# Fitting a nanobody to the helical face of a PIN domain nuclease

A helical surface that mixes leucine, isoleucine and aromatic rings with lysine and aspartate poses a double problem. A binder must cover the nonpolar side chains while leaving the neighboring charges with either water or a suitable partner. The target here, a PIN domain nuclease from Bacteroidota, presents such a surface to a nanobody.

Target sequence: MGSKILIDTNVAIGYIGNCLSIQSMSKMDNLLDAQYHLSVINKIELLGYPNLEKVEEIKFNLFVNHSIMHQIDNKTIEKTIDIRKKHRIKLPDAILAATCLVNGLDILTLNTKDFKNIKGLKVIQPDSI

Starting nanobody: QVQLVESGGGLVQAGGSLRLSCAASGFTSSIRAEGWYRQAPGKEREFVAAIDVSTGTTYYADSVKGRFTISRDNAKNTVYLQMNSLKPEDTAVYYCAVIGVLRRYLDPDGIYWGQGTQVTVSS

Predicted structure:
């Protein structure tokens, strides 16, 4: 169960920037050694982040290239539509939620309220891994 | 144990060429890039070039694009920096560096540093 985790952009930025708690950083090390999932939305947000220094760009590319990357396929599109009919949620977040539901993933995020009350979606904070 | 062994620094005439080498051992994560930074006297350390060890993707500072080429021999775990058309402003201590995502073997910025090799470009 915990081995199928999609990492939200804010967690990735926090980890790479060394801004998470000591416990969260250690738990992320173990997760990243194993297996982690991203959406193409996360790739776009990470690599499209403005004003990256060269070292940050390199770290973000390393992080993206090691992930299991999920495209936005027809099943994900249909699930995203269903979520947006039922919830006030921004389009990128709805796509992440849909990606998780379609692929049996939990979402790891700093902003748990963004995903609150989406049926079937397990939402995890780094501090609670 | 992790180790970076640098070589190839020295004195060279402006317009000349020099090749730096860095043998890396003990790094177990494939989620890394290997490359070079440099520091001139009185200046901050600056990025020069790096190569992703898994994909071969290369990165260059704007100041060296077209003149420097980074490459890697995977069998030898060795990264090379070919420096052509050298200018006096390329004079610096060049540091081999490993840039990683995982914190093992790295400083708080996610970088492991070599000891450095002096490159001096005379007119």
């Amino acid at each position: 169960m915990g081995s199928k985790i999609l990492i939200d952009t804010n967690v990735a930025i926090g980890y790479i920037g060394n801004c998470l708690s000591i416990q969260s950083m250690s738990k992320m090390d173990n997760l990243l050694d194993a297996q982690y999932h991203l959406s193409v939305i996360n790739k776009i947000e990470l690599l499209g982040y403005p004003n990256l220094e060269k070292v940050e760009e390199i770290k973000f590319n390393l992080f993206v290239n090691h992930s299991i990357m999920h495209q936005i396929d027809n099943k994900t599109i249909e699930k995203t539509i269903d979520i947006r009919k039922k919830h006030r949620i921004k389009l990128p977040d709805a796509i992440l939620a849909a990606t998780c539901l379609v692929n049996g993933l939990d979402i790891l995020t700093l902003n748990t309220k963004d995903f609150k009350n989406i049926k079937g979606l397990k939402v995890i904070q780094p501090d609670s891994i | 144990q992790v180790q970076l062994v640098e070589s190839g620094g020295g004195l060279v005439q402006a317009g000349g060429s020099l090749r730096l080498s860095c043998a890396a051992s003990g790094f177990t994560s494939s989620i890394r890039a290997e490359g070079w930074y440099r520091q001139a006297p009185g200046k901050e350390r600056e990025f020069v070039a790096a190569i992703d060890v898994s994909t071969g993707t290369t990165y260059y500072a704007d100041s060296v694009k077209g003149r420097f080429t980074i490459s890697r021999d995977n069998a030898k775990n060795t990264v090379y920096l070919q420096m052509n058309s050298l200018k006096p402003e390329d004079t610096a201590v060049y540091y081999c560096a490993v840039i990683g995502v995982l914190r093992r073997y790295l400083d708080p910025d996610g970088i492991y540093w070599g000891q450095g090799t002096q490159v001096t470009v005379s007119s």

All structures and binding effects described here are predicted by computation, not measured in a laboratory. Residues are numbered sequentially along each chain, not by an antibody scheme.

Of the nanobody's three binding loops, CDR3 supplies most of the starting interface, reaching from target V55 and K59 across to Y15, L32 and D33. CDR1, CDR2 and framework residue F47 lie along the target helix that carries I58 and L62. Each trial mutates the running best, initially this starting design.

## Trial 1: R104T

With R104T in place, the target is predicted to be engaged about as well as by the running best. This CDR3 arginine forms a salt bridge with target D33, whereas threonine finds no lasting partner. Binder L102 gains packing against D33, which may compensate, or the salt bridge may simply be worth little. R104 stays.

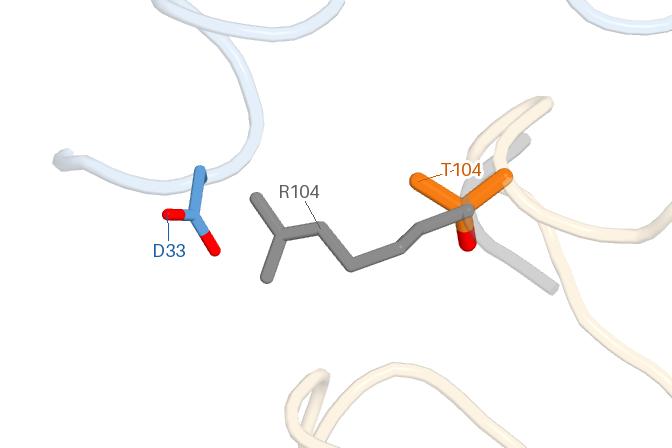
R104T beside target D33, with the old side chain in gray, the new one in orange and the target in blue. Dashes in these pictures mark polar contacts in a single prediction; the text counts only contacts that most of the models share.

## Trial 2: A50P

The computed binding outcome for A50P, compared with the running best, is a loss. Alanine and proline at this CDR2 position both merely graze target I58, so the contacts do not explain it. Proline restricts the backbone and lacks an amide hydrogen, and may therefore disturb the local fold. Alanine is retained.

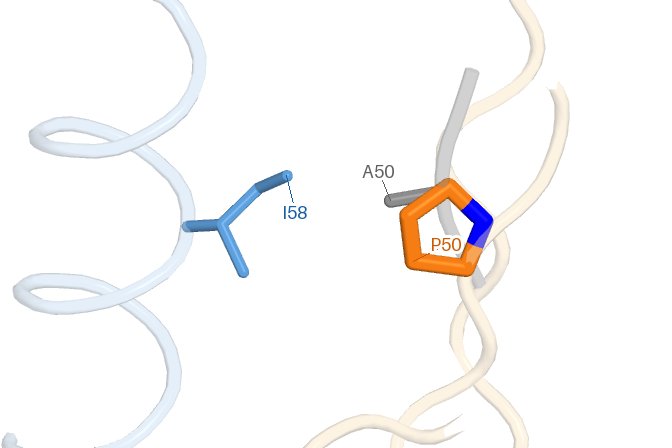
A50P shown with target I58.

## Trial 3: R103S

The R103S variant is predicted to be a stronger binder than the running best. In CDR3, arginine hydrogen bonds to the backbone of target Y15 and I16 and rests against M25, but it also brings positive charge close to target K59. Serine instead uses its backbone to hydrogen bond with target Y15 and D29, and its hydroxyl also bonds to D29.

Binder L102 and R104 now settle against that aspartate too, with R104 adding a backbone hydrogen bond. The smaller, neutral residue probably relieves repulsion and lets the loop sit closer. R103S is carried forward.

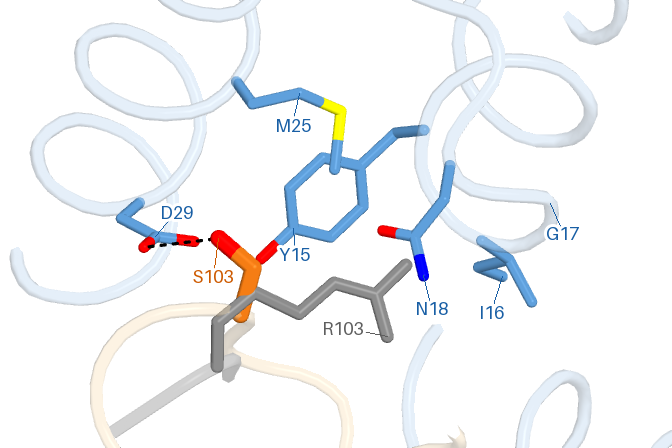
R103S among target Y15, I16, G17, N18, M25 and D29.

## Trial 4: P108N

With P108N in place, modelled binding roughly matches that of the running best. The CDR3 proline only brushes target N18, and asparagine makes no persistent contact, suggesting that neither adds much to the interface. Proline stays.

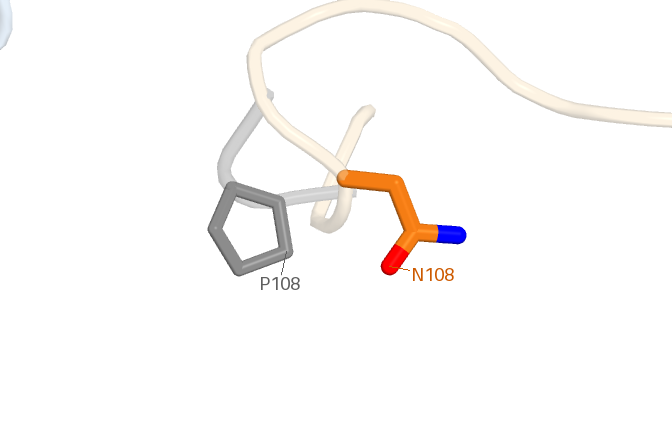
P108N, with no target residue near enough to draw.

## Trial 5: G110Y

For G110Y, the predicted outcome against the running best is a large loss. This CDR3 glycine lies at the edge of contact with target K59. The tyrosine variant cannot be placed reliably on the target, so its contacts are unknown. The ring may lack room, or the loop may need a backbone shape that glycine adopts easily. Glycine is kept.

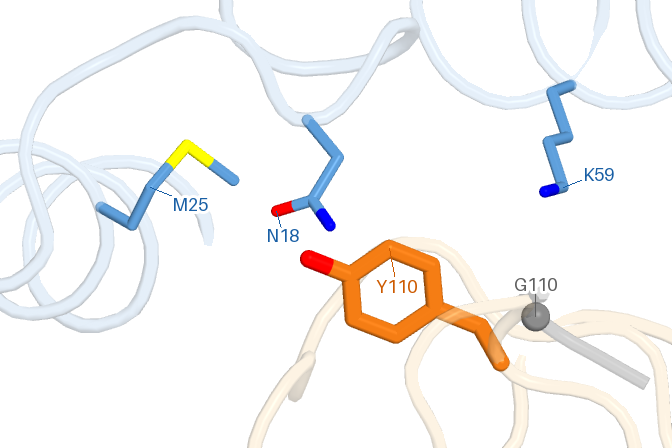
G110Y shown with target N18, M25 and K59.

## Trial 6: D52N

The D52N variant is expected to bind more weakly than the running best. The CDR2 aspartate packs against target L62, while asparagine only skims L62 and N65. Since the two side chains are nearly equal in size, the charge or hydrogen bonding pattern of aspartate may help position the loop. D52 remains.

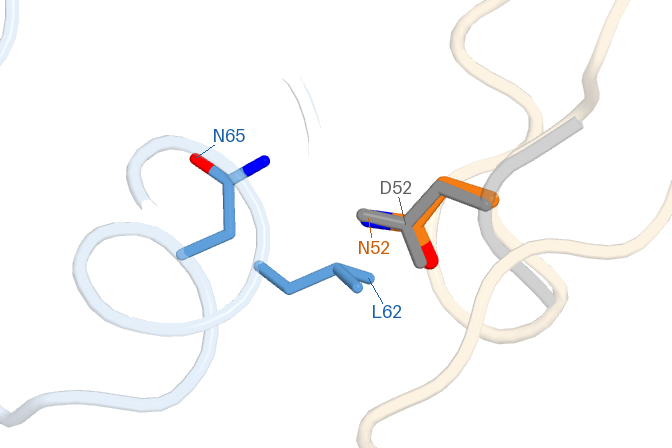
D52N beside target L62 and N65.

## Trial 7: T55Q

With T55Q, the nanobody is computed to engage the target about as well as the running best does. Both residues make only marginal contact from CDR2 to target N65, so glutamine's longer reach finds no new partner. The mutation is set aside.

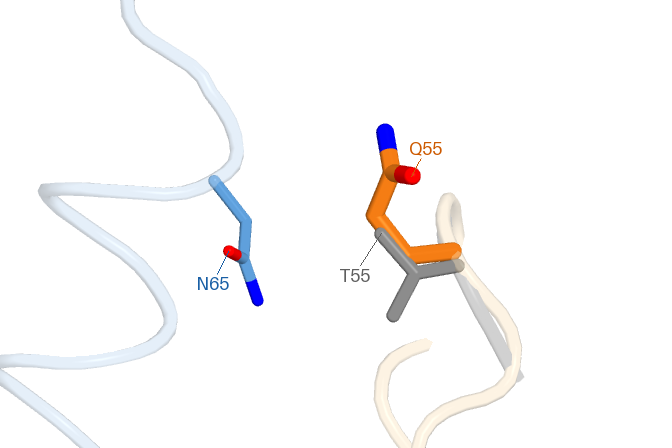
T55Q beside target N65.

## Trial 8: V101I

Relative to the running best, the predicted result of V101I is a wash. This CDR3 valine packs against target Y15, K59 and L62, whereas isoleucine meets L32, K59 and F63. Both form a backbone hydrogen bond to target Y15.

Nearby, binder S103 gains contact with target M25 but loses its bond to Y15, and binder A33 and R104 lose packing against target L62 and D29, respectively. The extra carbon appears to trade contacts without net benefit, and the mutation is not adopted.

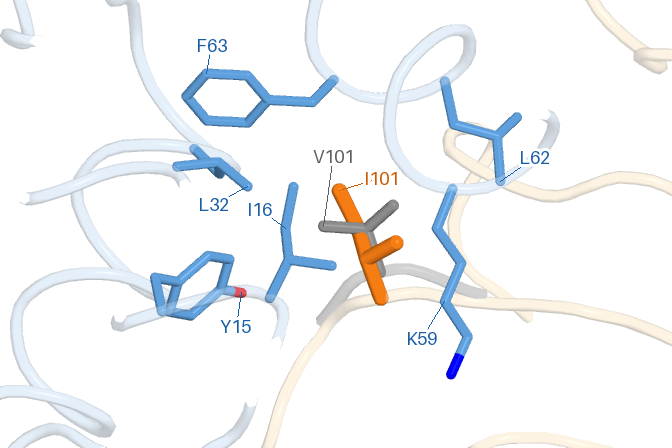
V101I among target Y15, I16, L32, K59, L62 and F63.

## Trial 9: L102D

The L102D variant is predicted to be a far weaker binder than the running best. The CDR3 leucine lies against target D29 and L32, and no dependable bound arrangement emerges for its replacement. A carboxylate here would plausibly both remove nonpolar cover from target L32 and repel D29 and D33. Leucine is retained.

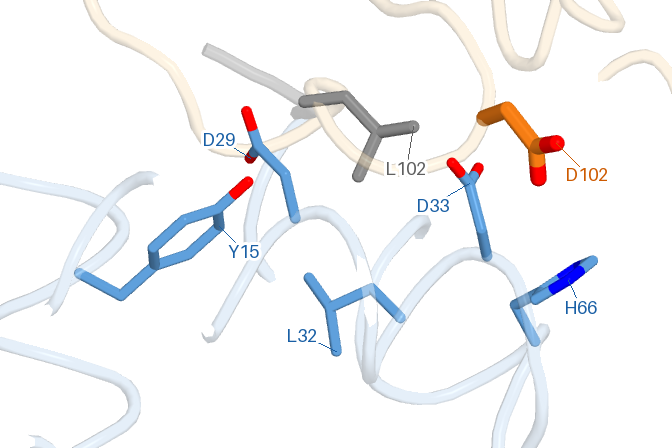
L102D laid onto the earlier design's pose, with target Y15, D29, L32, D33 and H66.

## Trial 10: G100D

With G100D in place, predicted engagement is about level with the running best. Like glycine, aspartate at this CDR3 position scarcely reaches target K59, and no salt bridge forms despite their opposite charges. Binder L102 also loses its packing against target D29. The running best is unchanged.

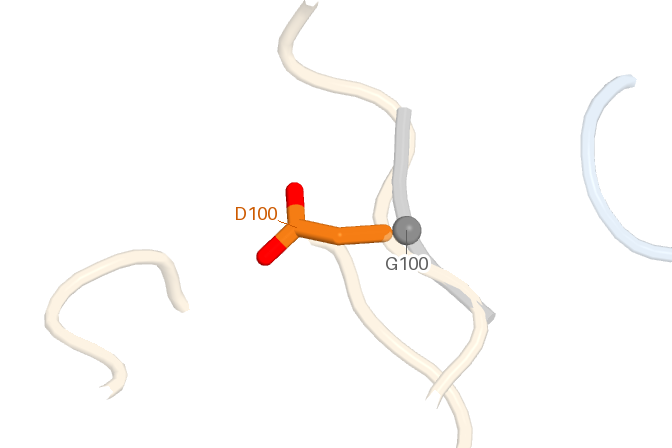
G100D, with no target residue within drawing range.

## Trial 11: G100Q

The computed outcome for G100Q, set against the running best, is a gain. Glutamine has the same glancing contact with target K59 as glycine, and binder V101 loses packing against target Y15, so the contacts offer no explanation. Glutamine may favor a useful loop shape, although the aspartate result suggests that merely replacing glycine is not enough. G100Q joins R103S in the running best.

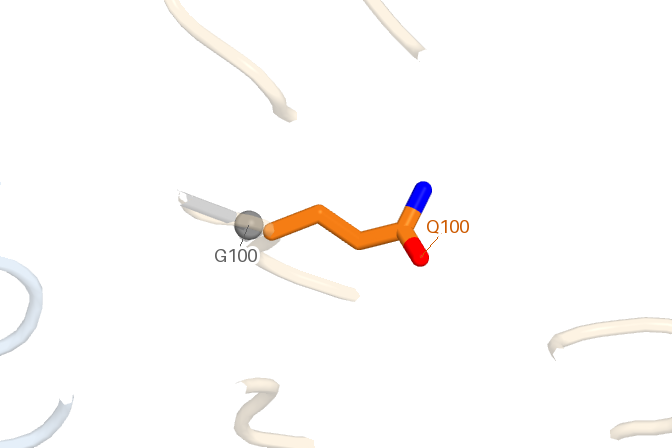
G100Q, with no target residue close enough to appear.

## Trial 12: I31V

The I31V variant is modelled as a weaker binder than the running best. From CDR1, isoleucine spans target L32, L62 and H66. Valine, one carbon smaller, keeps L62 and H66 but falls short of L32, and binder R104 loses a hydrogen bond to target N30. The longer side chain seems useful for bridging the nonpolar patch, and I31 stays.

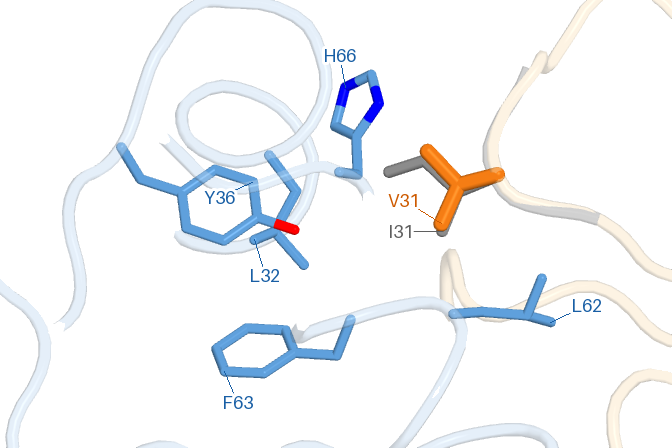
I31V among target L32, Y36, L62, F63 and H66.

## Trial 13: V101L

With V101L in place, the target is predicted to be engaged better than by the running best. At this stage, the CDR3 valine packs only against target K59 and L62. Leucine keeps both, extends to Y15, I16 and F63, and makes a backbone hydrogen bond to Y15.

Binder I99, L102 and S103 gain packing against target V55, D33 and Y15, respectively, although binder A33 loses target L62 and binder R104 loses its bond to target N30. Isoleucine has the same volume yet brings no gain in trial 8, so leucine's branch, farther from the backbone, may fit better. That comparison is imperfect because G100Q is present only here. V101L is carried forward.

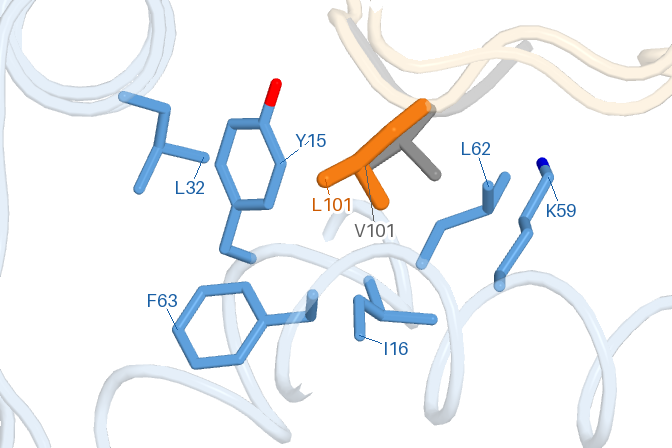
V101L among target Y15, I16, L32, K59, L62 and F63.

## Trial 14: R104G

Compared with the running best, R104G gives a predicted loss. The CDR3 arginine forms a salt bridge with target D33, packs against D29 and bonds to it through the backbone. Glycine only grazes target Y15, M25 and D29. Binder S103 also loses its hydrogen bonds to target D29 and its packing on Y15, while binder D109 gains a backbone bond to target K59.

Because threonine gives up the salt bridge without evident cost in trial 1, before S103 is present, the likelier cause is that flexible glycine loosens the network around target D29. R104 is kept.

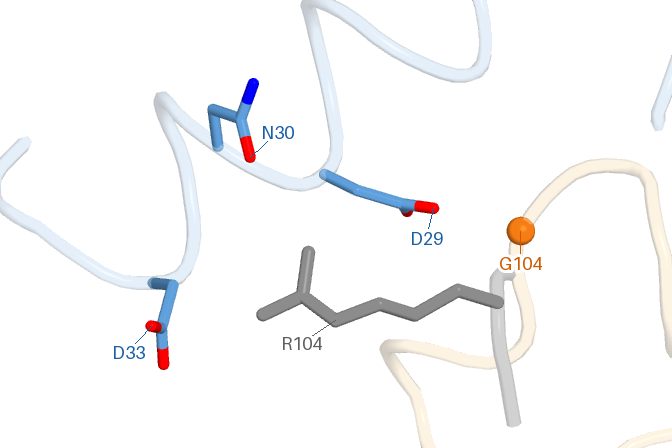
R104G beside target D29, N30 and D33.

## Trial 15: S30H

The S30H variant is essentially no different from the running best in predicted binding. Serine and histidine at this CDR1 position both lie at the fringe of target H66, and the added ring gains no firm contact. Serine stays.

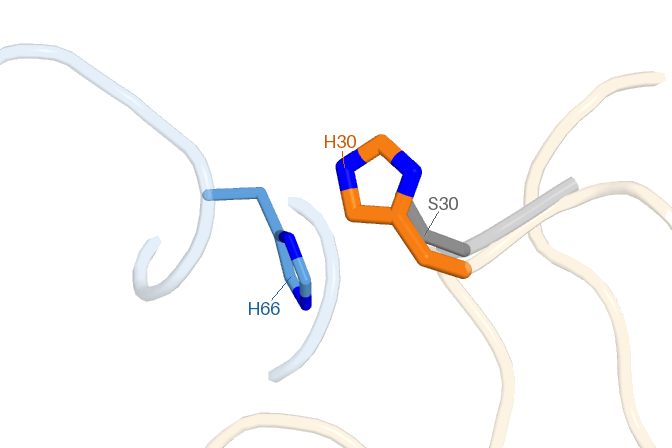
S30H beside target H66.

## What this target wants from a binder

The best design overall carries G100Q/V101L/R103S and is predicted to bind far better than the starting nanobody, with a confidently modelled interface.

Final sequence: QVQLVESGGGLVQAGGSLRLSCAASGFTSSIRAEGWYRQAPGKEREFVAAIDVSTGTTYYADSVKGRFTISRDNAKNTVYLQMNSLKPEDTAVYYCAVIQLLSRYLDPDGIYWGQGTQVTVSS

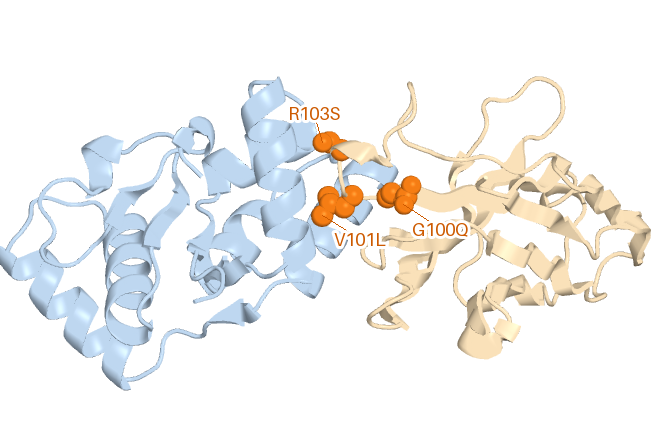
The final complex, with the target in pale blue, the binder in pale orange and the side chains that differ from the start as orange spheres.

The predictions favor well-fitted nonpolar side chains at the center of the site. Binder L101 reaches the patch formed by target Y15, I16, L62 and F63, binder L102 covers target L32, and binder I31 meets target L62 and H66. Binder F47, D52, Y59, I99 and I111 extend the packing along the target helix from K54 to L62.

At the acidic edge, the predictions favor a small hydrogen bonding residue, serine, at binder position 103. Together with the backbone of binder R104, it holds target D29. Glutamine is preferred at binder position 100 for reasons the contacts leave open, while peripheral positions 30, 55 and 108 tolerate the substitutions tried.

The binder changes most strongly disfavored are aspartate at 102 and a bulky tyrosine in place of G110. The predictions also argue against proline at 50, asparagine at 52, a shorter side chain at 31, glycine at 104, and an arginine at 103 that brings its charge close to target K59.